Interviewer: The target is UPF0248 protein H5T49_04415 from Candidatus Hadarchaeia, with this sequence: MGAREVLNKIKWGGREKLDDVKITIVHRGAPGNRREISGKDIIELGPGFLKVMMPEGETYIPYHRITRIEVCGNLRYEKKSRTPTHRS

The starting antibody Fv, numbered sequentially along each chain, is: VH: EVQLVQSGAEVKKPGASVKVSCKASGYTDNYYTMHWVRQAPGQGLEWIGYILLQSLRTTYARKFQGRVTMTADTSTSTVYMELSSLRSEDTAVYYCARREQFGRLFLDYWGQGTLVTVSS VL: DVQVTQSPSSLSASVGDRVTITCRSSQSVSYNGKIALLSWYLHKPGKAPQLLIYEGSNRASGVPDRFSGSGSGTDFTLTISSLQPEDFATYYCQQSYYNPRTFGQGTKVEIK

Designer: Every structure and every effect of a mutation here is a computed prediction, not a measurement.

Interviewer: What does heavy T33R + heavy T59Y + light Y97F do?

Designer: Heavy Thr33 grazes target Ile43, heavy Thr59 grazes target Met53, and light Tyr97 packs against target Tyr60 and makes a backbone hydrogen bond to it. Predicted binding is sharply reduced, so the starting design remains the reference. No reliable pose emerges. Two much larger side chains may crowd the threonine sites.

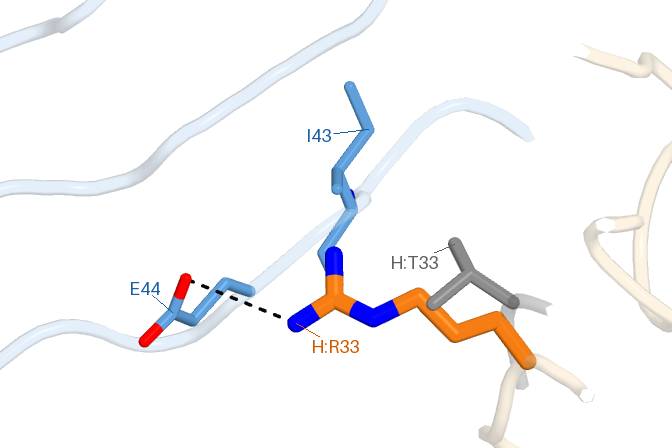
Heavy T33R is shown with target Ile43 and Glu44, with the old side chain gray, the new one orange and the target residues blue. Here and below, any dashes link polar atoms that lie close in one sampled model; the text goes by what most predictions agree on, which may be fewer bonds.

Interviewer: What about heavy Q54K + heavy S55N + light N99H?

Designer: Heavy Gln54 rests on target Lys40, heavy Ser55 brushes target Lys40 and Asp41, and light Asn99 hydrogen-bonds to target Glu58. The modelled interface deteriorates badly, leaving the antibody's placement uncertain. A lysine beside target Lys40 could be repelled, though its effect is not isolated.

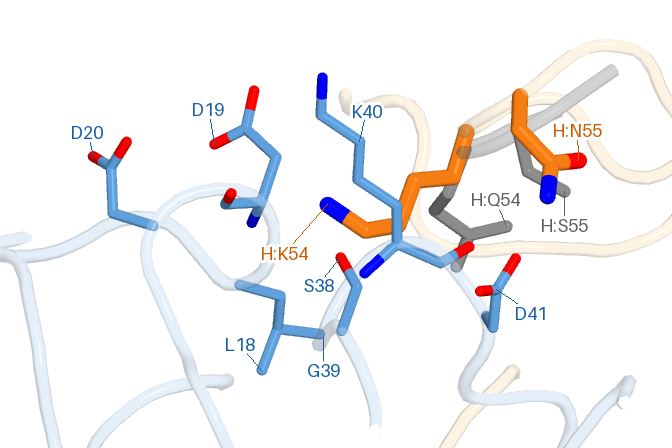
Heavy Q54K + heavy S55N appear with target Asp19, Lys40 and Asp41.

Interviewer: How does heavy F102E + light Y31D + light N99H fare?

Designer: Heavy Phe102, in CDR-H3, nestles among target Lys11, Trp12, Leu18, Ile42 and Leu45. Light Tyr31 lies against target Phe49 and Tyr60, and light Asn99 bonds to target Glu58. Predicted binding falls steeply, with no trustworthy pose. Replacing aromatic rings with acids probably sacrifices packing and puts charge against largely nonpolar surfaces.

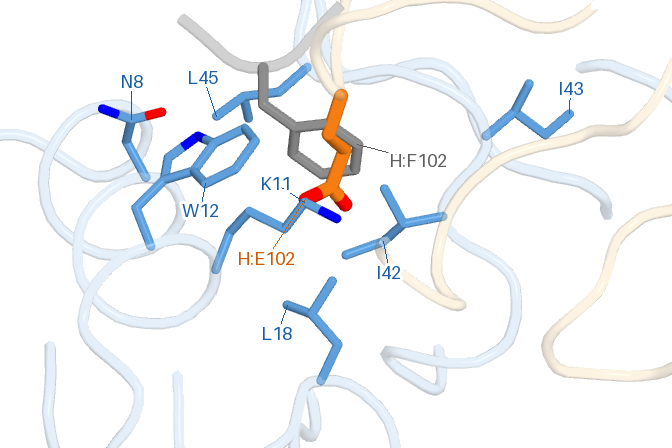
Heavy F102E is drawn with target Lys11, Trp12, Leu18, Ile42 and Leu45.

Interviewer: And heavy S55R + heavy L105Y + light N99F?

Designer: Heavy Ser55 just reaches target Lys40 and Asp41, heavy Leu105 leans on target Trp12, and light Asn99 has its bond to target Glu58. Here predicted binding is greatly reduced, and the complex is too uncertain to inspect. All three side chains grow, so crowding at one or more sites is plausible.

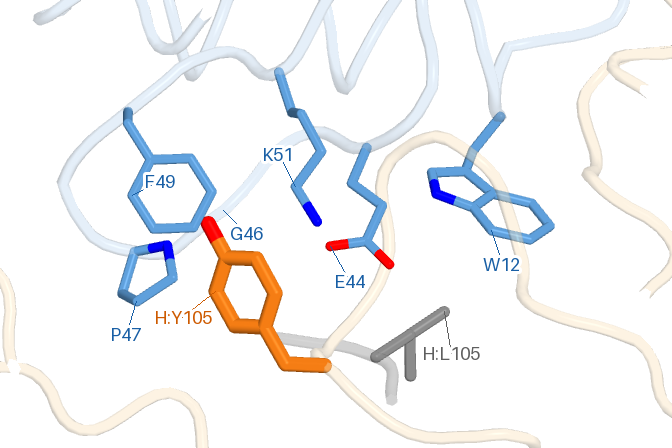
The close-up shows heavy L105Y with target Trp12, Glu44 and Pro47.

Interviewer: What happens with heavy L52D + heavy E100I + light N99Y?

Designer: Heavy Leu52, in CDR-H2, covers target Asp41 and Ile43. Heavy Glu100 skims target Trp12, and light Asn99 bonds to target Glu58. The modelled interface deteriorates severely, with no dependable arrangement. One likely contributor is heavy Asp52, which would face a like charge while offering little to the target's isoleucine.

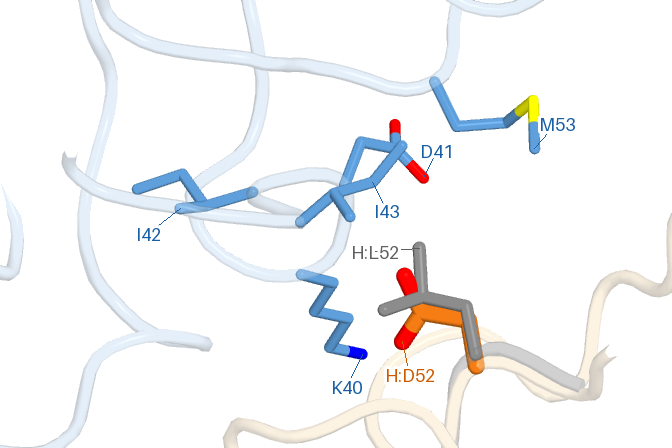
Heavy L52D is shown with target Asp41, Ile42 and Ile43.

Interviewer: How about heavy R57V + light Y97S + light N99M?

Designer: Heavy Arg57 forms a salt bridge with target Asp41 and lies along target Met53. Light Tyr97 and Asn99 engage target Tyr60 and Glu58, respectively. There is a large drop in predicted binding, and no convincing pose. Valine cannot supply the salt bridge and serine cannot replace a ring's packing, so either loss could matter.

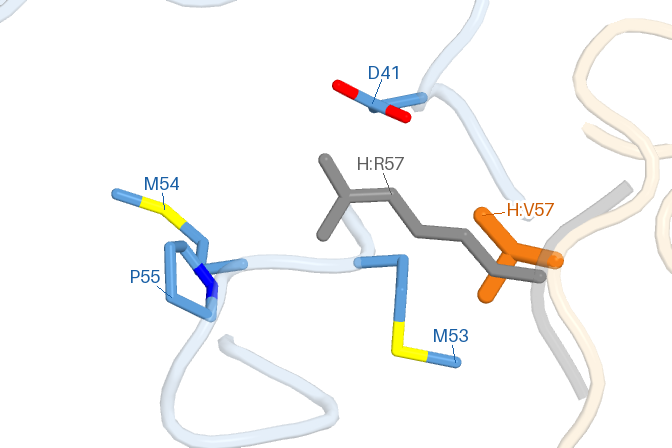
Heavy R57V appears with target Asp41 and Met53.

Interviewer: What comes of heavy Q101P + light S96Q + light R101H?

Designer: Heavy Gln101 touches target Gly46 and pairs backbone to backbone with target Leu45. Light Ser96 grazes target Lys51 and Tyr60, while light Arg101 forms a salt bridge with target Glu58 close to the positive target Lys51. Predicted binding is essentially unchanged, and the reference stays.

Heavy Pro101 keeps the backbone bond and meets target Glu44. Light Gln96 makes backbone hydrogen bonds to target Lys51 and Tyr60, and light His101 bonds to target Glu58. These gains may be offset by losses, including the salt bridge from heavy Asp29 to target Lys11.

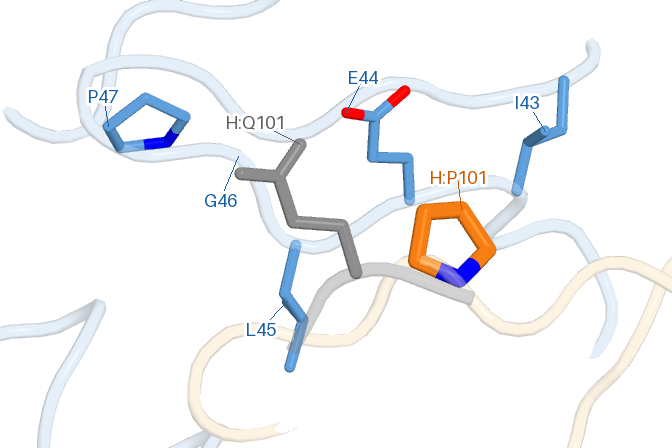
Heavy Q101P is drawn with target Glu44, Leu45 and Gly46.

Interviewer: And light Y31M + light E55L + light Y97H?

Designer: Light Tyr31 contacts target Phe49 and Tyr60, light Glu55 rests on target Pro47, and light Tyr97 also engages target Tyr60. Predicted binding is reduced. All three replacements keep their packing partners, and a backbone bond to target Tyr60 passes from light position 97 to light Ser96. These similar contacts do not explain the decline.

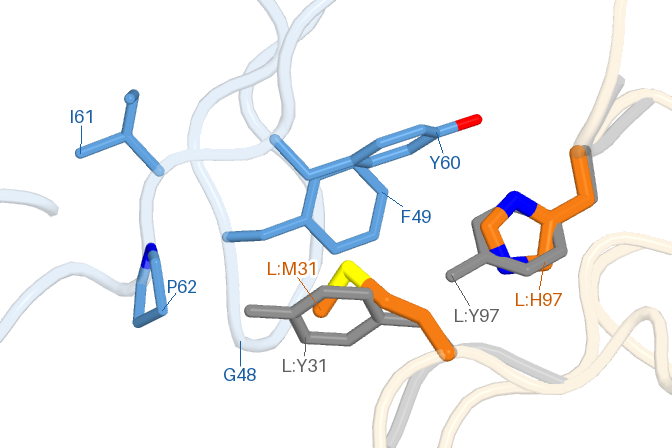
Light Y31M + light Y97H are shown with target Phe49 and Tyr60.

Interviewer: What is the effect of heavy T59M + heavy G103I + heavy L105Y?

Designer: Heavy Thr59 lightly touches target Met53, heavy Gly103 shares a backbone hydrogen bond with target Leu45, and heavy Leu105 meets target Trp12. The modelled interface deteriorates greatly, and the new contacts cannot be assigned. Glycine permits tight turns and close approach, so isoleucine may disturb that backbone pairing.

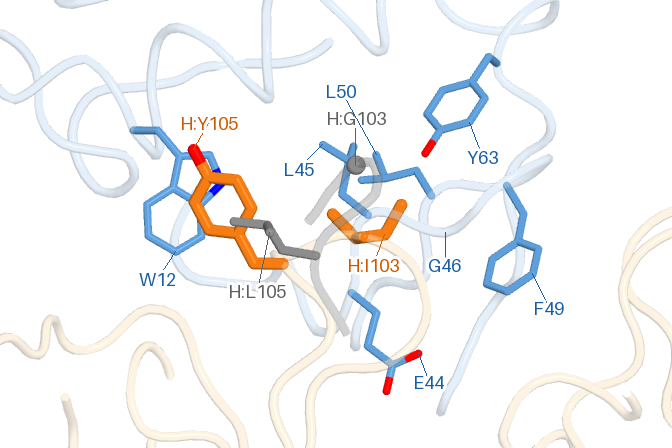
Heavy G103I + heavy L105Y appear with target Trp12, Leu45 and Gly46.

Interviewer: What about heavy L107Y + light Y97P + light N99Y?

Designer: Heavy Leu107 has no consistent target contact, whereas light Tyr97 and Asn99 hold CDR-L3 against target Tyr60 and Glu58. This mutant has much lower predicted binding and no credible pose. Proline removes a ring and restricts the backbone, and tyrosine may be too bulky at light position 99.

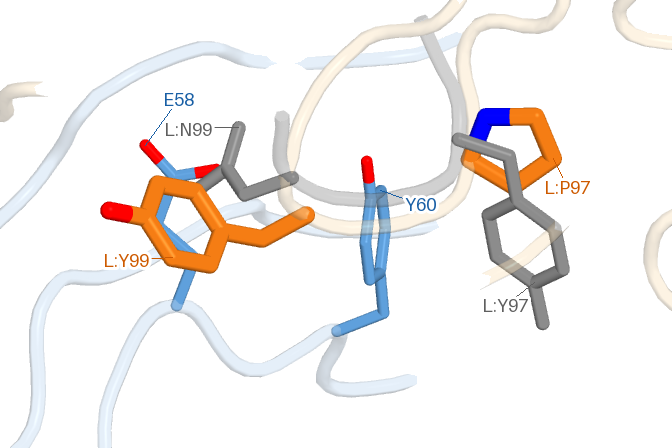
Light Y97P + light N99Y are drawn with target Glu58 and Tyr60.

Interviewer: How does light L37M + light Y97F + light N99V fare?

Designer: Light Leu37 sits against target Phe49 and Tyr60, light Tyr97 against target Tyr60, and light Asn99 bonds to target Glu58. Predicted binding is greatly improved, and this mutant becomes the reference.

Light Met37 contacts target Phe49, light Phe97 keeps a ring against target Tyr60, and light Val99 trades the hydrogen bond for packing against target Glu58. Heavy Arg57 also gains a bond to the backbone of target Met53. Compact valine may fit better than the larger residues tried there, but the three mutations share the credit.

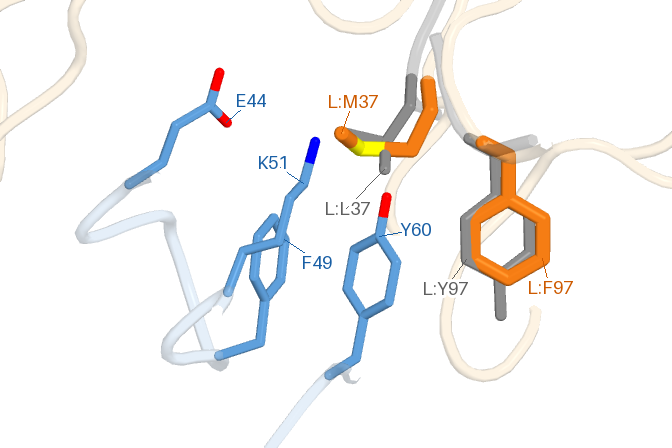
Light L37M + light Y97F are shown with target Phe49, Lys51 and Tyr60.

Interviewer: From that reference, what does heavy R99E + heavy Q101R + heavy R104Y do?

Designer: Heavy Arg99 now forms a salt bridge with target Glu44. Heavy Gln101 touches the same glutamate and bonds to the backbone of target Leu45, and heavy Arg104 grazes target Arg4. The modelled interface deteriorates sharply, without a reliable pose. Reversing the charge at heavy position 99 probably turns attraction into repulsion.

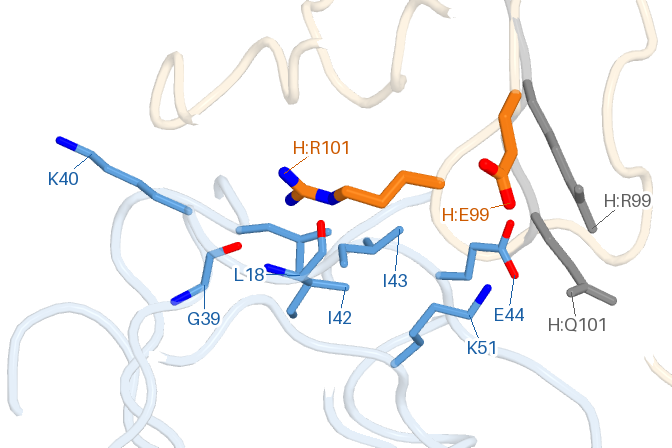
Heavy Q101R + heavy R99E appear with target Ile43, Glu44 and Lys51.

Interviewer: And heavy Q54N + heavy R99D + heavy F102Q?

Designer: Heavy Gln54 bonds to target Asp19 and touches target Lys40, heavy Arg99 pairs with target Glu44, and heavy Phe102 covers the patch around target Leu18 and Leu45. Predicted binding is heavily reduced.

Heavy Asn54 keeps its partners, but heavy Asp99 loses the salt bridge and heavy Gln102 retains only target Lys11. The backbone bond from heavy Gly103 to target Leu45 also disappears. That suggests the damage lies mainly in CDR-H3.

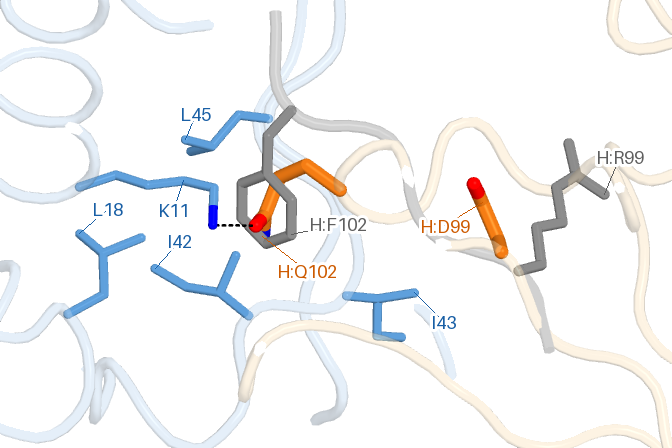
Heavy F102Q + heavy R99D are drawn with target Lys11, Leu18, Ile42 and Leu45.

Interviewer: What happens with heavy Y31H + heavy L52A + light F97I?

Designer: Heavy Tyr31 lies against target Lys11 and Leu18, bonding to the latter's backbone and to target Asp19. Heavy Leu52 covers target Asp41 and Ile43, and light Phe97 meets target Tyr60. The loss of predicted binding is large, and the docking is uncertain. Each replacement is smaller, which may leave gaps at several patches.

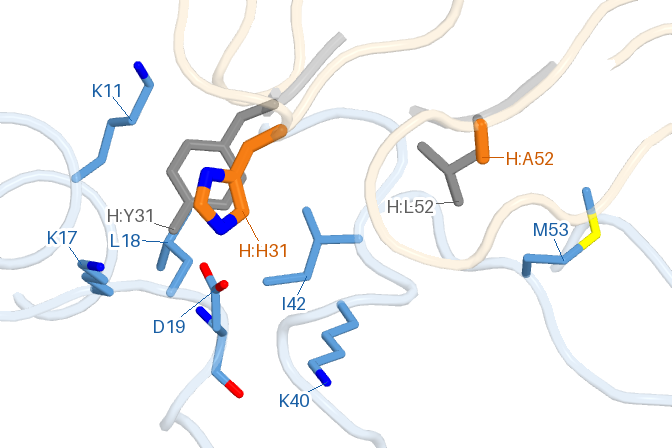
Heavy Y31H + heavy L52A are shown with target Lys11, Leu18, Asp19 and Ile42.

Interviewer: How about heavy Q101I + light Y98Q + light R101Y?

Designer: Heavy Gln101 engages target Glu44 and Leu45, light Tyr98 has no lasting contact, and light Arg101 pairs with target Glu58 beside target Lys51. The modelled interface improves, and these mutations are carried into the reference.

Heavy Ile101 keeps the backbone bond while packing against target Ile42 and Ile43. Light Tyr101 hydrogen-bonds to both target Lys51 and Glu58, and light Gln98 only brushes the glutamate. Added nonpolar packing and relief of charge repulsion may together outweigh the losses, which include heavy Phe102's contact with target Trp12.

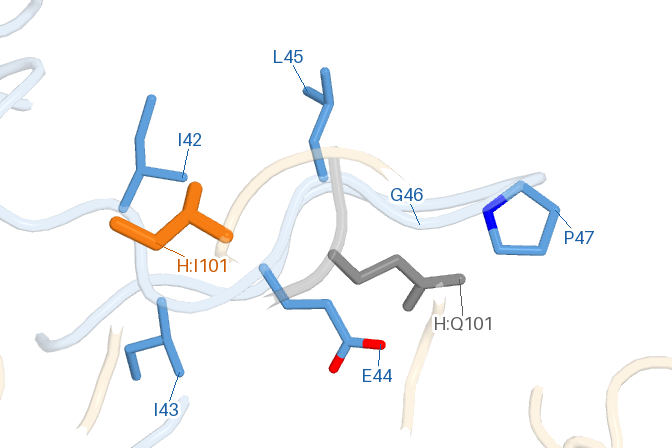
Heavy Q101I appears with target Ile42, Ile43, Glu44 and Leu45.

Interviewer: What comes of heavy I101L + light V99T + light Y101W?

Designer: Heavy Ile101 and light Tyr101 have the contacts just described, and light Val99 rests on target Glu58. Predicted binding drops steeply, and the pose shifts.

Heavy Leu101 keeps the backbone bond but leaves the two target isoleucines for Glu44. Light Thr99 still meets target Glu58, whereas light Trp101 hardly reaches target Lys51 or Glu58. Losing the tyrosine's hydrogen bonds is a plausible cause, perhaps compounded by the altered packing.

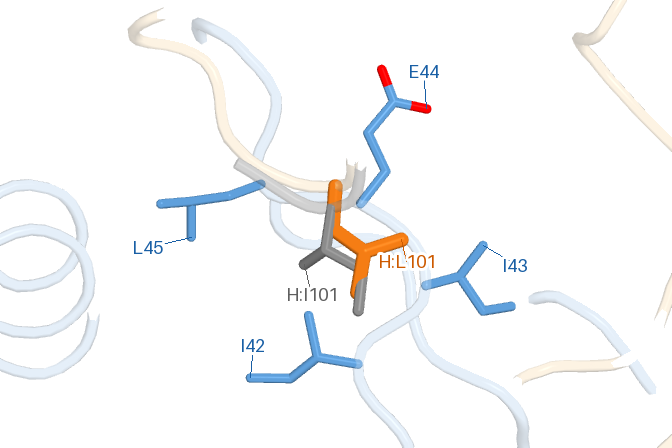
Heavy I101L is drawn with target Ile42, Ile43, Glu44 and Leu45.

Interviewer: And heavy I101R + heavy L105Y + light M37L?

Designer: Heavy Ile101 sits on target Ile42 and Ile43, heavy Leu105 now on target Glu44, and light Met37 on target Phe49 and Tyr60. Predicted binding stays about level, so the reference is kept.

Heavy Arg101 preserves the backbone bond and contacts target Glu44 and Pro47, though near the like charge of target Arg4. Heavy Tyr105 reaches target Trp12, and light Leu37 keeps both aromatic partners. Restored contacts, such as heavy Asp29 with target Lys11, may compensate for the lost isoleucine packing.

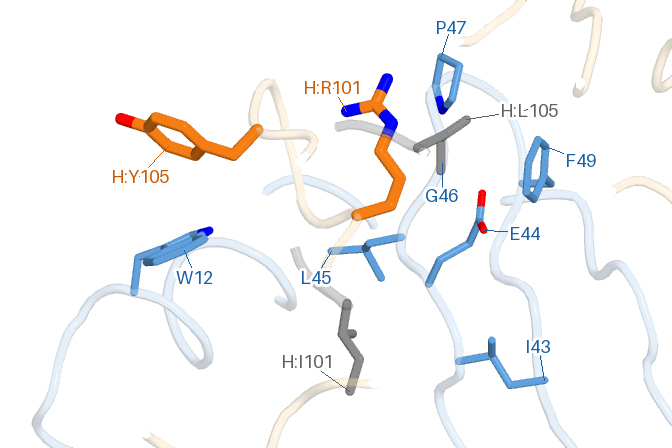
Heavy I101R + heavy L105Y are shown with target Trp12, Glu44, Leu45 and Pro47.

Interviewer: What does heavy L52I + heavy S55T + heavy R57K do?

Designer: Heavy Leu52 spans target Asp41, Ile42 and Ile43, and heavy Ser55 touches target Lys40. Heavy Arg57 pairs with target Asp41 and bonds to the backbone of target Met53. The modelled interface deteriorates severely, leaving no dependable pose. The mutations are conservative, but CDR-H2 may not accommodate branching near its backbone, and lysine may not reproduce arginine's multiple bonds.

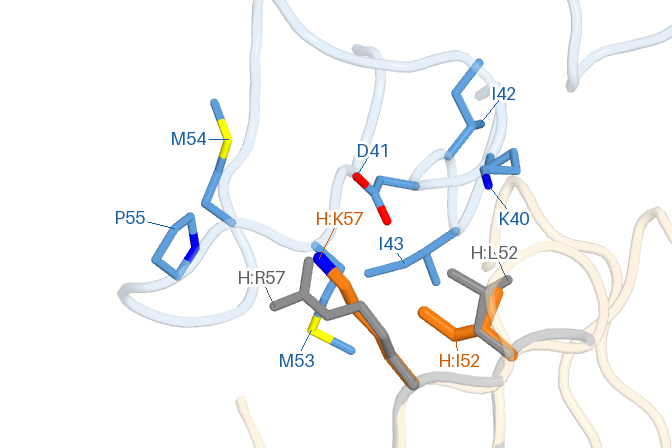
Heavy L52I + heavy R57K appear with target Asp41, Ile43 and Met53.

Interviewer: Which design is best overall?

Designer: The one carrying light L37M + light Y97F + light N99V and heavy Q101I + light Y98Q + light R101Y, whose predicted binding is greatly improved over the start. Its sequence is: VH: EVQLVQSGAEVKKPGASVKVSCKASGYTDNYYTMHWVRQAPGQGLEWIGYILLQSLRTTYARKFQGRVTMTADTSTSTVYMELSSLRSEDTAVYYCARREIFGRLFLDYWGQGTLVTVSS VL: DVQVTQSPSSLSASVGDRVTITCRSSQSVSYNGKIAMLSWYLHKPGKAPQLLIYEGSNRASGVPDRFSGSGSGTDFTLTISSLQPEDFATYYCQQSFQVPYTFGQGTKVEIK

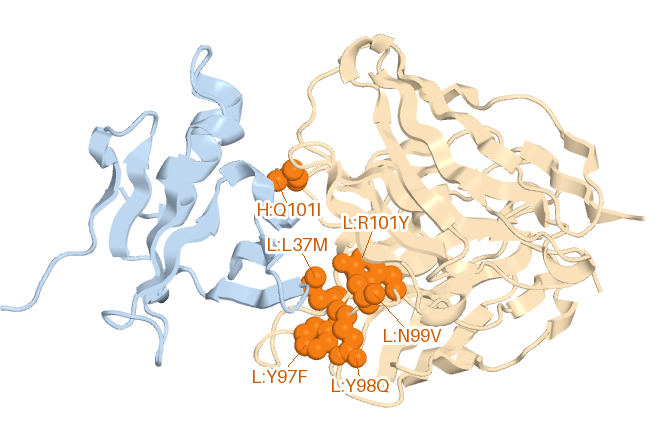
The whole final complex has the target in pale blue, the binder in pale orange and the side chains that differ from the start as orange spheres.

Interviewer: What does this target want from a binder?

Designer: The predictions favor nonpolar packing around target Ile42, Ile43 and Leu45, supplied by heavy Leu52, Ile101 and Phe102. Heavy position 101 accepts several side chains in some combinations, with its backbone bond to target Leu45 preserved. Nearby, they favor heavy Arg57 for target Asp41 and Met53, heavy Tyr31 for target Leu18, and a neutral amide at heavy position 54 for target Asp19.

On the light chain, they favor rings at positions 31 and 97 and nonpolar residues at 35 and 37, covering target Phe49 and Tyr60. Compact light Val99 meets target Glu58, and uncharged light Tyr101 bridges it to target Lys51.

Because the mutations come in groups, individual preferences remain inferences. The predictions argue against polar replacements for heavy Phe102, acids at heavy positions 52 and 99, bulk at heavy Gly103 or light position 99, and even conservative reshaping of CDR-H2.